# Edits to a minibinder against bifunctional protein PaaZ

The target was bifunctional protein PaaZ from Pseudomonadota.

Target sequence: MYYEEFEIGMELRTPRRTVTLTDIVNFAGITGDFNAPHSDHEFCKTQSYGEPIAHGPLVWSMAGGLGYASGITDGTVVAMLGVDKWRVHLPVKHGDTIHVVQRVIAMRETSKPDKGIVTFDREIRNQRDEVVQSAIATNMYLRRPPAETAQG

Starting binder sequence: MTEEQEKILEALLERLDSLKEERAALGEENFDPALARQIMRAHFGIANAGQHMVAGGDDPAVIQYYVDQVMN

This is the structural model for those sequences.
């Protein structure tokens, strides 16, 4: 989406994705975080959650991919500028399905005519529509090109 | 999540806020790779500690692992 396609109060929703044990293993491999709650099934059986839980950052990273899959960021996002007030509210286990619901809470133009900044109140929700993570996410987007530029 | 765990998470969030203030004090034109790494480690540690705690986990070694990631 171009900057001009957003408006304050707009709600945007993504597709769903199931978090798999393969996702957890791959993220552990990329990050080096093989802590027992993510990788040791016998340890997890001793815990109230009973089975491996996703890394908090894995869930956040998959939310970014869902933003791309929805077309929100595809071809128009320039940069992720920051994440604020990132909180985890509920666990995500393998087999849980997540999606993103986000609301535009701020927009500002830059000194450059081709870019704008959009700030979202982002919620990552599970298959029961419960908020598992929340944050304030700030991204830079391309502005819509002039009609002459769009031809060339 | 217990009252003690809530206090731990609050302390970790205060550490992250302090690191972000230090980053802001550098200004947009300046970049400190060590500070950037500390901020990223703090974000990851808080998200992982939070995930463990909301799952009902209370293992001291797991909590300490992510506390160390935030504080160091």

All structures and effects on binding were computed, and none was tested by experiment.

## Step 1: A47Q

A47Q in the binder was predicted to weaken binding greatly. In the parent sequence, this helix 2 alanine sat against target G56, P57 and W86. The variant could not be placed reliably, suggesting that the site had little room beyond a methyl group.

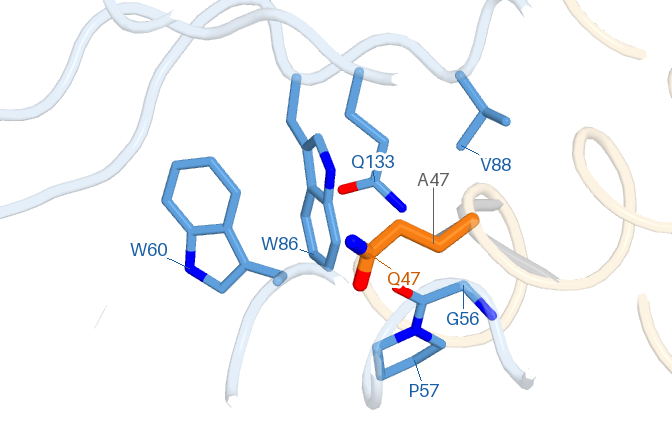
A47Q overlaid on the parent pose, with the old side chain gray, the new one orange, and target G56, P57, W60 and W86 blue. Only one of the repeated predictions is pictured each time, with dashes for its possible hydrogen bonds; some don't hold up in repeat predictions, and the text doesn't count them.

## Step 2: Y66W

Against the target, Y66W made for a much worse predicted binder. The helix 3 tyrosine had hydrogen-bonded to target D33 and H38 and touched D33 and N35. Tryptophan gave no dependable binding mode, probably because it could not reproduce the geometry of the phenolic hydroxyl.

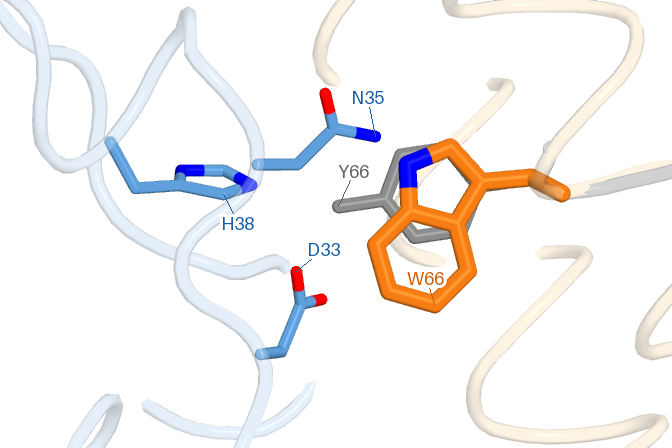
Y66W overlaid on the parent pose, beside target D33, N35 and H38.

## Step 3: F44V

Under F44V, the computed affinity fell sharply. The helix 2 phenylalanine had rested on target F27 and P57, and the variant had no well-defined position. Valine is also hydrophobic but was presumably too short to cover this patch.

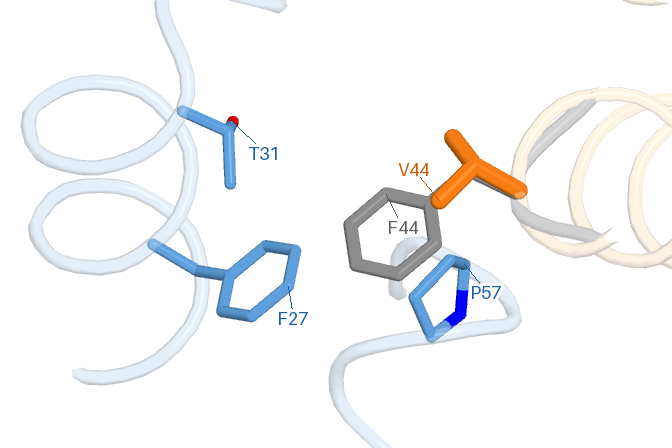
F44V overlaid on the parent pose, near target F27, T31 and P57.

## Step 4: Y65R

For Y65R, the prediction was reduced binding. The helix 3 tyrosine had lain against target N35, and with arginine the complex became uncertain. A flexible, charged side chain may have been a poor substitute for the flat ring.

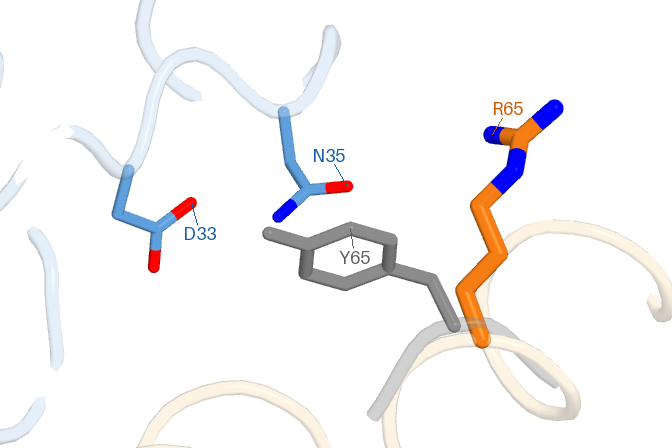
Y65R beside target D33 and N35.

## Step 5: Q51E

Q51E seemed to diminish the modeled affinity severely. The helix 2 glutamine had hydrogen-bonded to the backbone of target A54 and contacted V88 and P91. Despite its similar shape, glutamate yielded no reliable complex, possibly because a charge was costly to bury among these nonpolar neighbors.

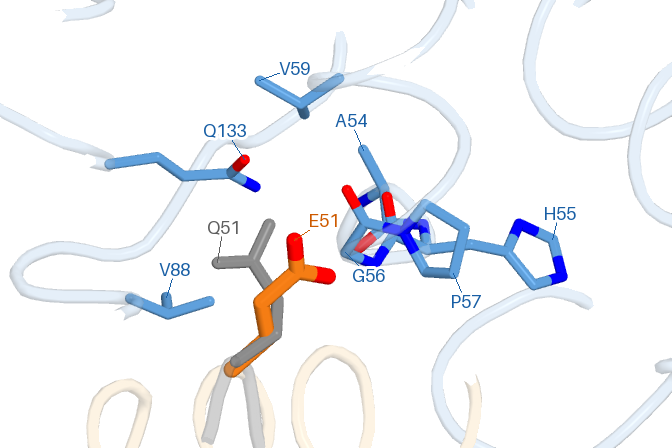
Q51E overlaid on the parent pose, near target A54, H55, G56 and V88.

## Step 6: H43L, Q51W and A55M

Together, H43L, Q51W and A55M were predicted to weaken binding greatly. All lay in helix 2, where, in addition to the contacts of Q51, H43 had touched target W86. Binder A55 had nestled against target Y49, I53 and P91, its backbone hydrogen-bonding to S48. Added bulk may explain the lack of a credible complex, but no edit could be blamed individually.

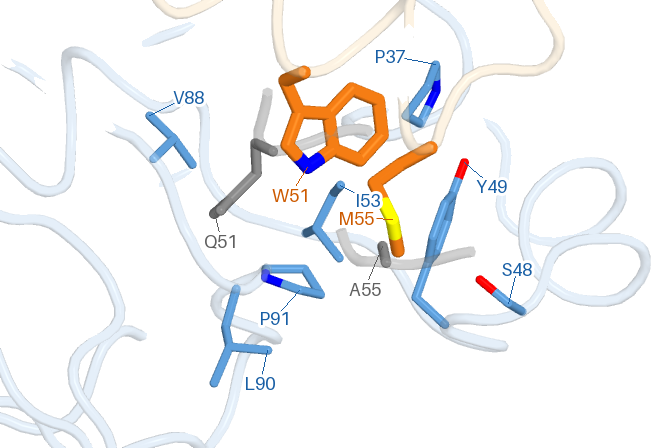
Q51W and A55M among target S48, Y49, I53, V88 and P91.

## Step 7: Q51L

Q51L made for an essentially unchanged binder in the predictions and was not kept. Leucine gave up the hydrogen bond to target A54, retained V88 and P91, and reached I53 and H55. Binder H52 gained contact with target P37 and a hydrogen bond to H38, while binder L13 lost target R87 and binder V54 lost target V88 and P91. The gains apparently balanced the losses, supporting charge as the difficulty with Q51E.

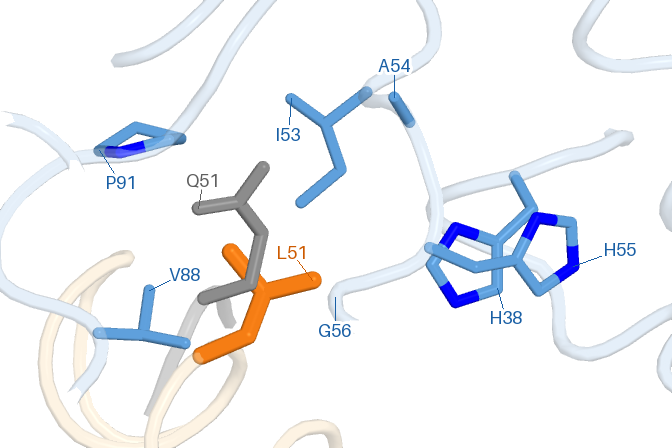
Q51L among target I53, A54, H55, V88 and P91.

## Step 8: A55L

Under A55L, the predicted affinity dropped steeply. Alanine had fitted against target Y49, I53 and P91, whereas the leucine variant found no convincing placement. The larger side chain probably kept the end of helix 2 from approaching closely.

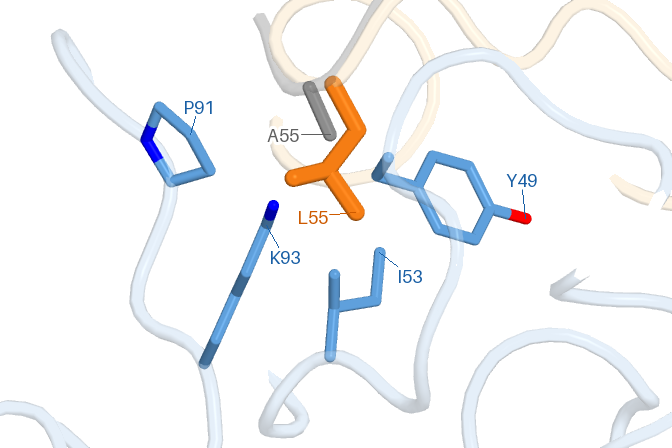
A55L overlaid on the parent pose, near target Y49, I53 and P91.

## Step 9: G50E

For G50E, the prediction was greatly enhanced binding, and the variant became the parent sequence. The helix 2 glycine had only grazed target V88. Glutamate lay against R87 and V88, forming a salt bridge with the former and a hydrogen bond to the backbone of the latter. These gains, perhaps aided by greater helix stability, appeared to outweigh the lost contact between binder L13 and target R87.

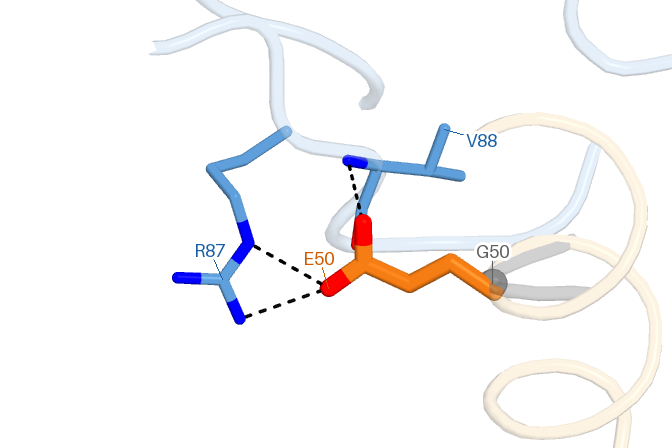
G50E beside target R87 and V88.

## Step 10: S18A, A34K and H43M

S18A, A34K and H43M together seemed to enhance the computed affinity, and all were carried forward. Binder positions 18 (helix 1) and 34 (helix 2) made no persistent target contact before or after. Methionine at 43 kept target W86 and added V83, while binder F44 also reached W86. Broader hydrophobic packing was a plausible cause, although the edits were not tested separately.

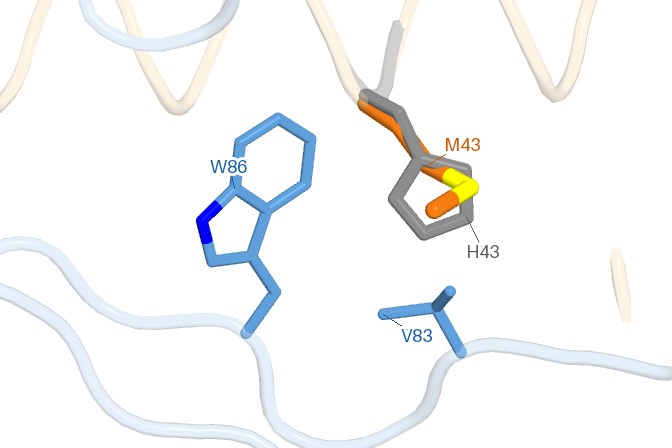
H43M beside target V83 and W86.

## Step 11: E29D

E29D was predicted to leave binding about as it was and was not retained. Neither residue engaged the target consistently from this binder loop, and the edit preserved the negative charge.

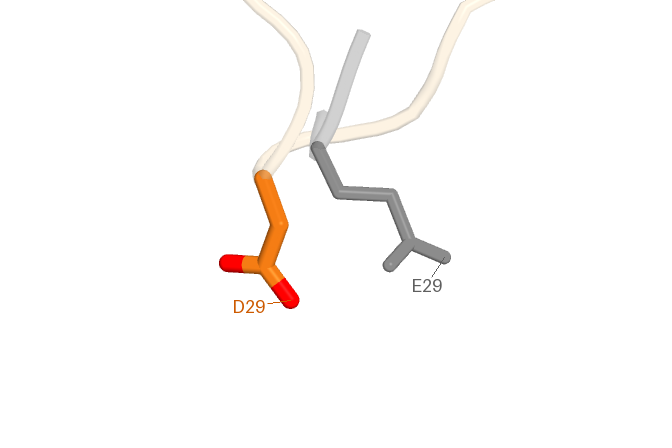
E29D, with no target residue near enough to show.

## Step 12: E50P

Against the target, E50P made for a far worse predicted binder. It removed the carboxylate that had paired with target R87, and no trustworthy complex emerged. Proline, which lacks a backbone amide hydrogen, may also have distorted helix 2.

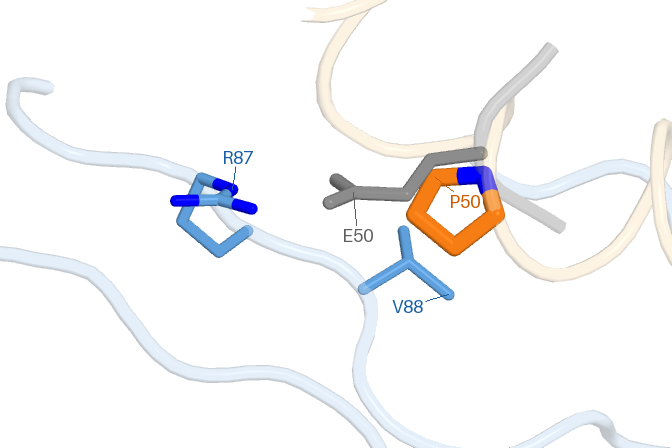
E50P overlaid on the parent pose, beside target R87 and V88.

## Step 13: L13Q, Q51E and Y65F

Under L13Q, Q51E and Y65F, the modeled affinity fell sharply. In the parent sequence, L13 in helix 1 had touched target R87, Y65 had touched target N35, and Q51 had engaged target A54, G56, V88 and P91. The variant's binding mode was unresolved. Q51E, damaging alone in step 5, may have sufficed to explain this.

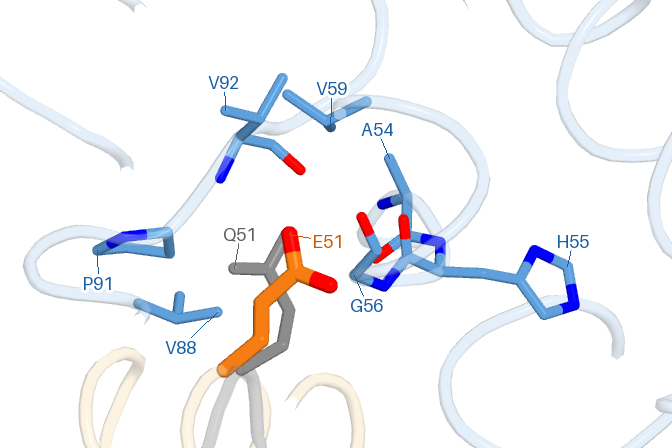
Q51E overlaid on the parent pose, near target A54, G56, V88 and P91.

## Step 14: Y66Q

For Y66Q, the prediction was greatly reduced binding. Tyrosine had hydrogen-bonded to target D33 and H38, and glutamine, although polar, supported no reliable placement. Together with Y66W, this suggested that the site needed a hydroxyl held in position by a rigid ring.

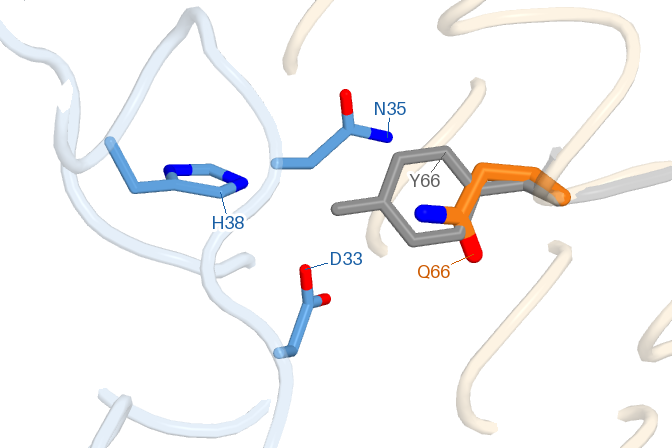
Y66Q overlaid on the parent pose, beside target D33, N35 and H38.

## Step 15: A47Q, A55H and V62N

A47Q, A55H and V62N seemed to diminish the predicted affinity severely. Both closely fitted alanines were enlarged, and the helix 3 valine that had contacted target N35, P37 and F43 became polar. The complex was poorly defined and the contributions could not be separated, though A47Q had already been harmful alone.

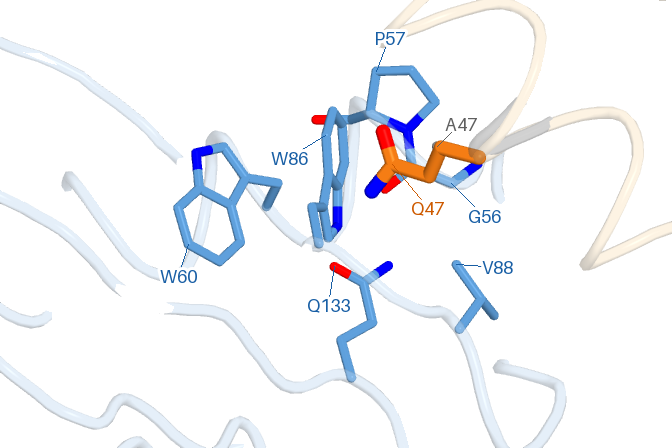
A47Q overlaid on the parent pose, near target G56, P57, W60 and W86.

## Step 16: H52Y

H52Y was predicted to strengthen binding and entered the parent sequence. The helix 2 histidine had contacted target Y49, while tyrosine reached both Y49 and P37. Aromatic rings pack well against proline, which may have outweighed the losses elsewhere: binder F44 left target W86, binder V62 left target F43, and the backbone of binder G56 lost its hydrogen bond to target S48.

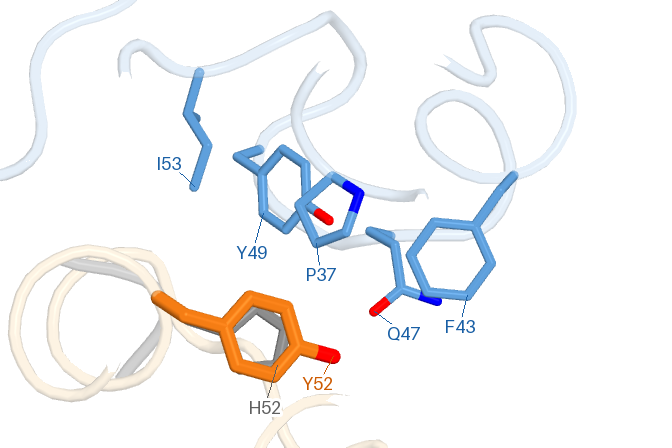
H52Y among target P37, F43, Y49 and I53.

## Step 17: E50W

E50W made for a much worse binder in the predictions. Tryptophan preserved the packing against target R87 and V88 and the hydrogen bond to the V88 backbone, but not the salt bridge. This pointed to charge pairing as the main benefit of glutamate.

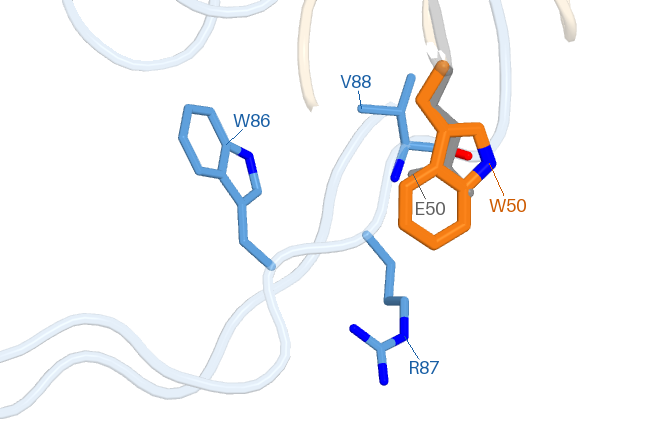
E50W beside target W86, R87 and V88.

## Step 18: A47M

Under A47M, the computed affinity dropped steeply. Methionine kept target G56, P57 and W86 and added W60, but binder M43 lost its contact with W86. As with glutamine here, the longer side chain probably crowded a site suited to alanine.

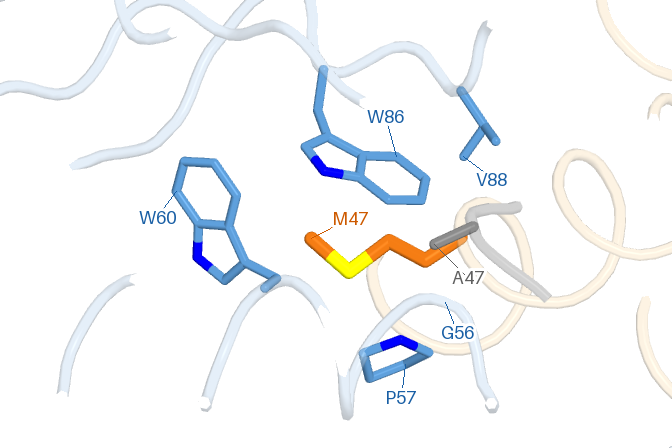
A47M among target G56, P57, W60 and W86.

## Step 19: D68G

For D68G, the prediction was little or no effect on binding, and the parent sequence was kept. Neither residue made lasting target contact from this helix 3 position, and any cost of glycine to the helix was not evident.

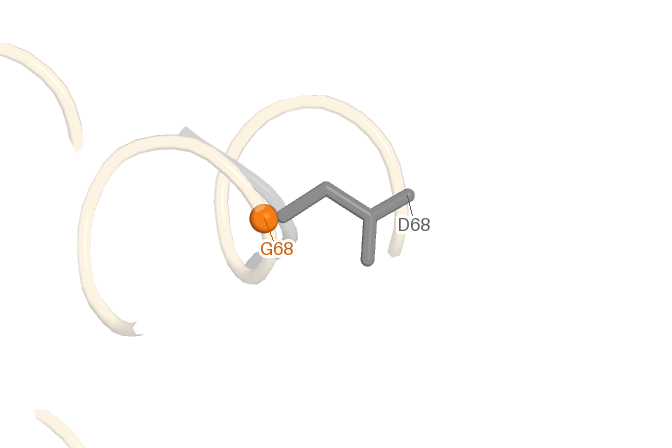
D68G, with no target residue within drawing range.

## The resulting design

The best design came from step 16 and carried S18A, A34K, H43M, G50E and H52Y. It was predicted to bind far better than the starting sequence, with a confidently modeled interface.

Final binder sequence: MTEEQEKILEALLERLDALKEERAALGEENFDPKLARQIMRAMFGIANAEQYMVAGGDDPAVIQYYVDQVMN

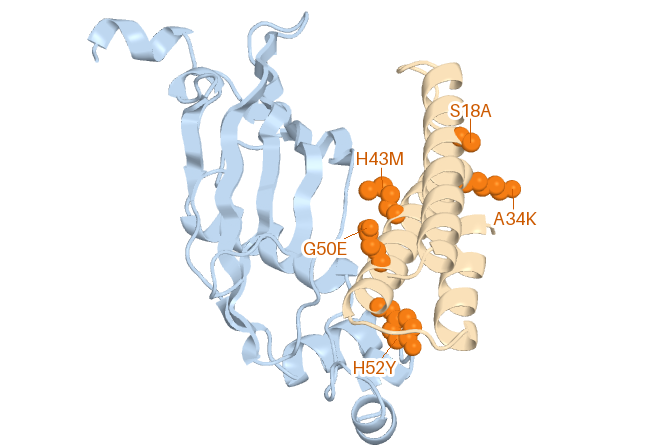
The final complex, with the target pale blue, the binder pale orange and side chains differing from the start as orange spheres.

## What the predictions favored

Binder helix 2 carried most of the interface. The predictions favored alanine at 47, against target G56, P57 and W86, and at 55, against target Y49, I53 and P91. They also favored glutamate at 50 to pair with target R87, phenylalanine over valine at 44 against target P57, and tyrosine at 52 against target P37 and Y49. Position 51 accepted uncharged glutamine or leucine. Methionine at 43, against target V83 and W86, was supported only as part of a combined step.

In helix 3, tyrosine was preferred at 66, where it hydrogen-bonded to target D33 and H38. Binder K20, N48 and V54 engaged target D84, the G56 backbone and the V88–P91 loop, respectively, but were never varied.

The predictions argued against enlarging binder positions 47 or 55, placing a negative charge at 51 or arginine at 65, removing the charge at 50, and replacing Y66 with tryptophan or glutamine. Single edits away from the interface, at 29 and 68, offered no predicted gain.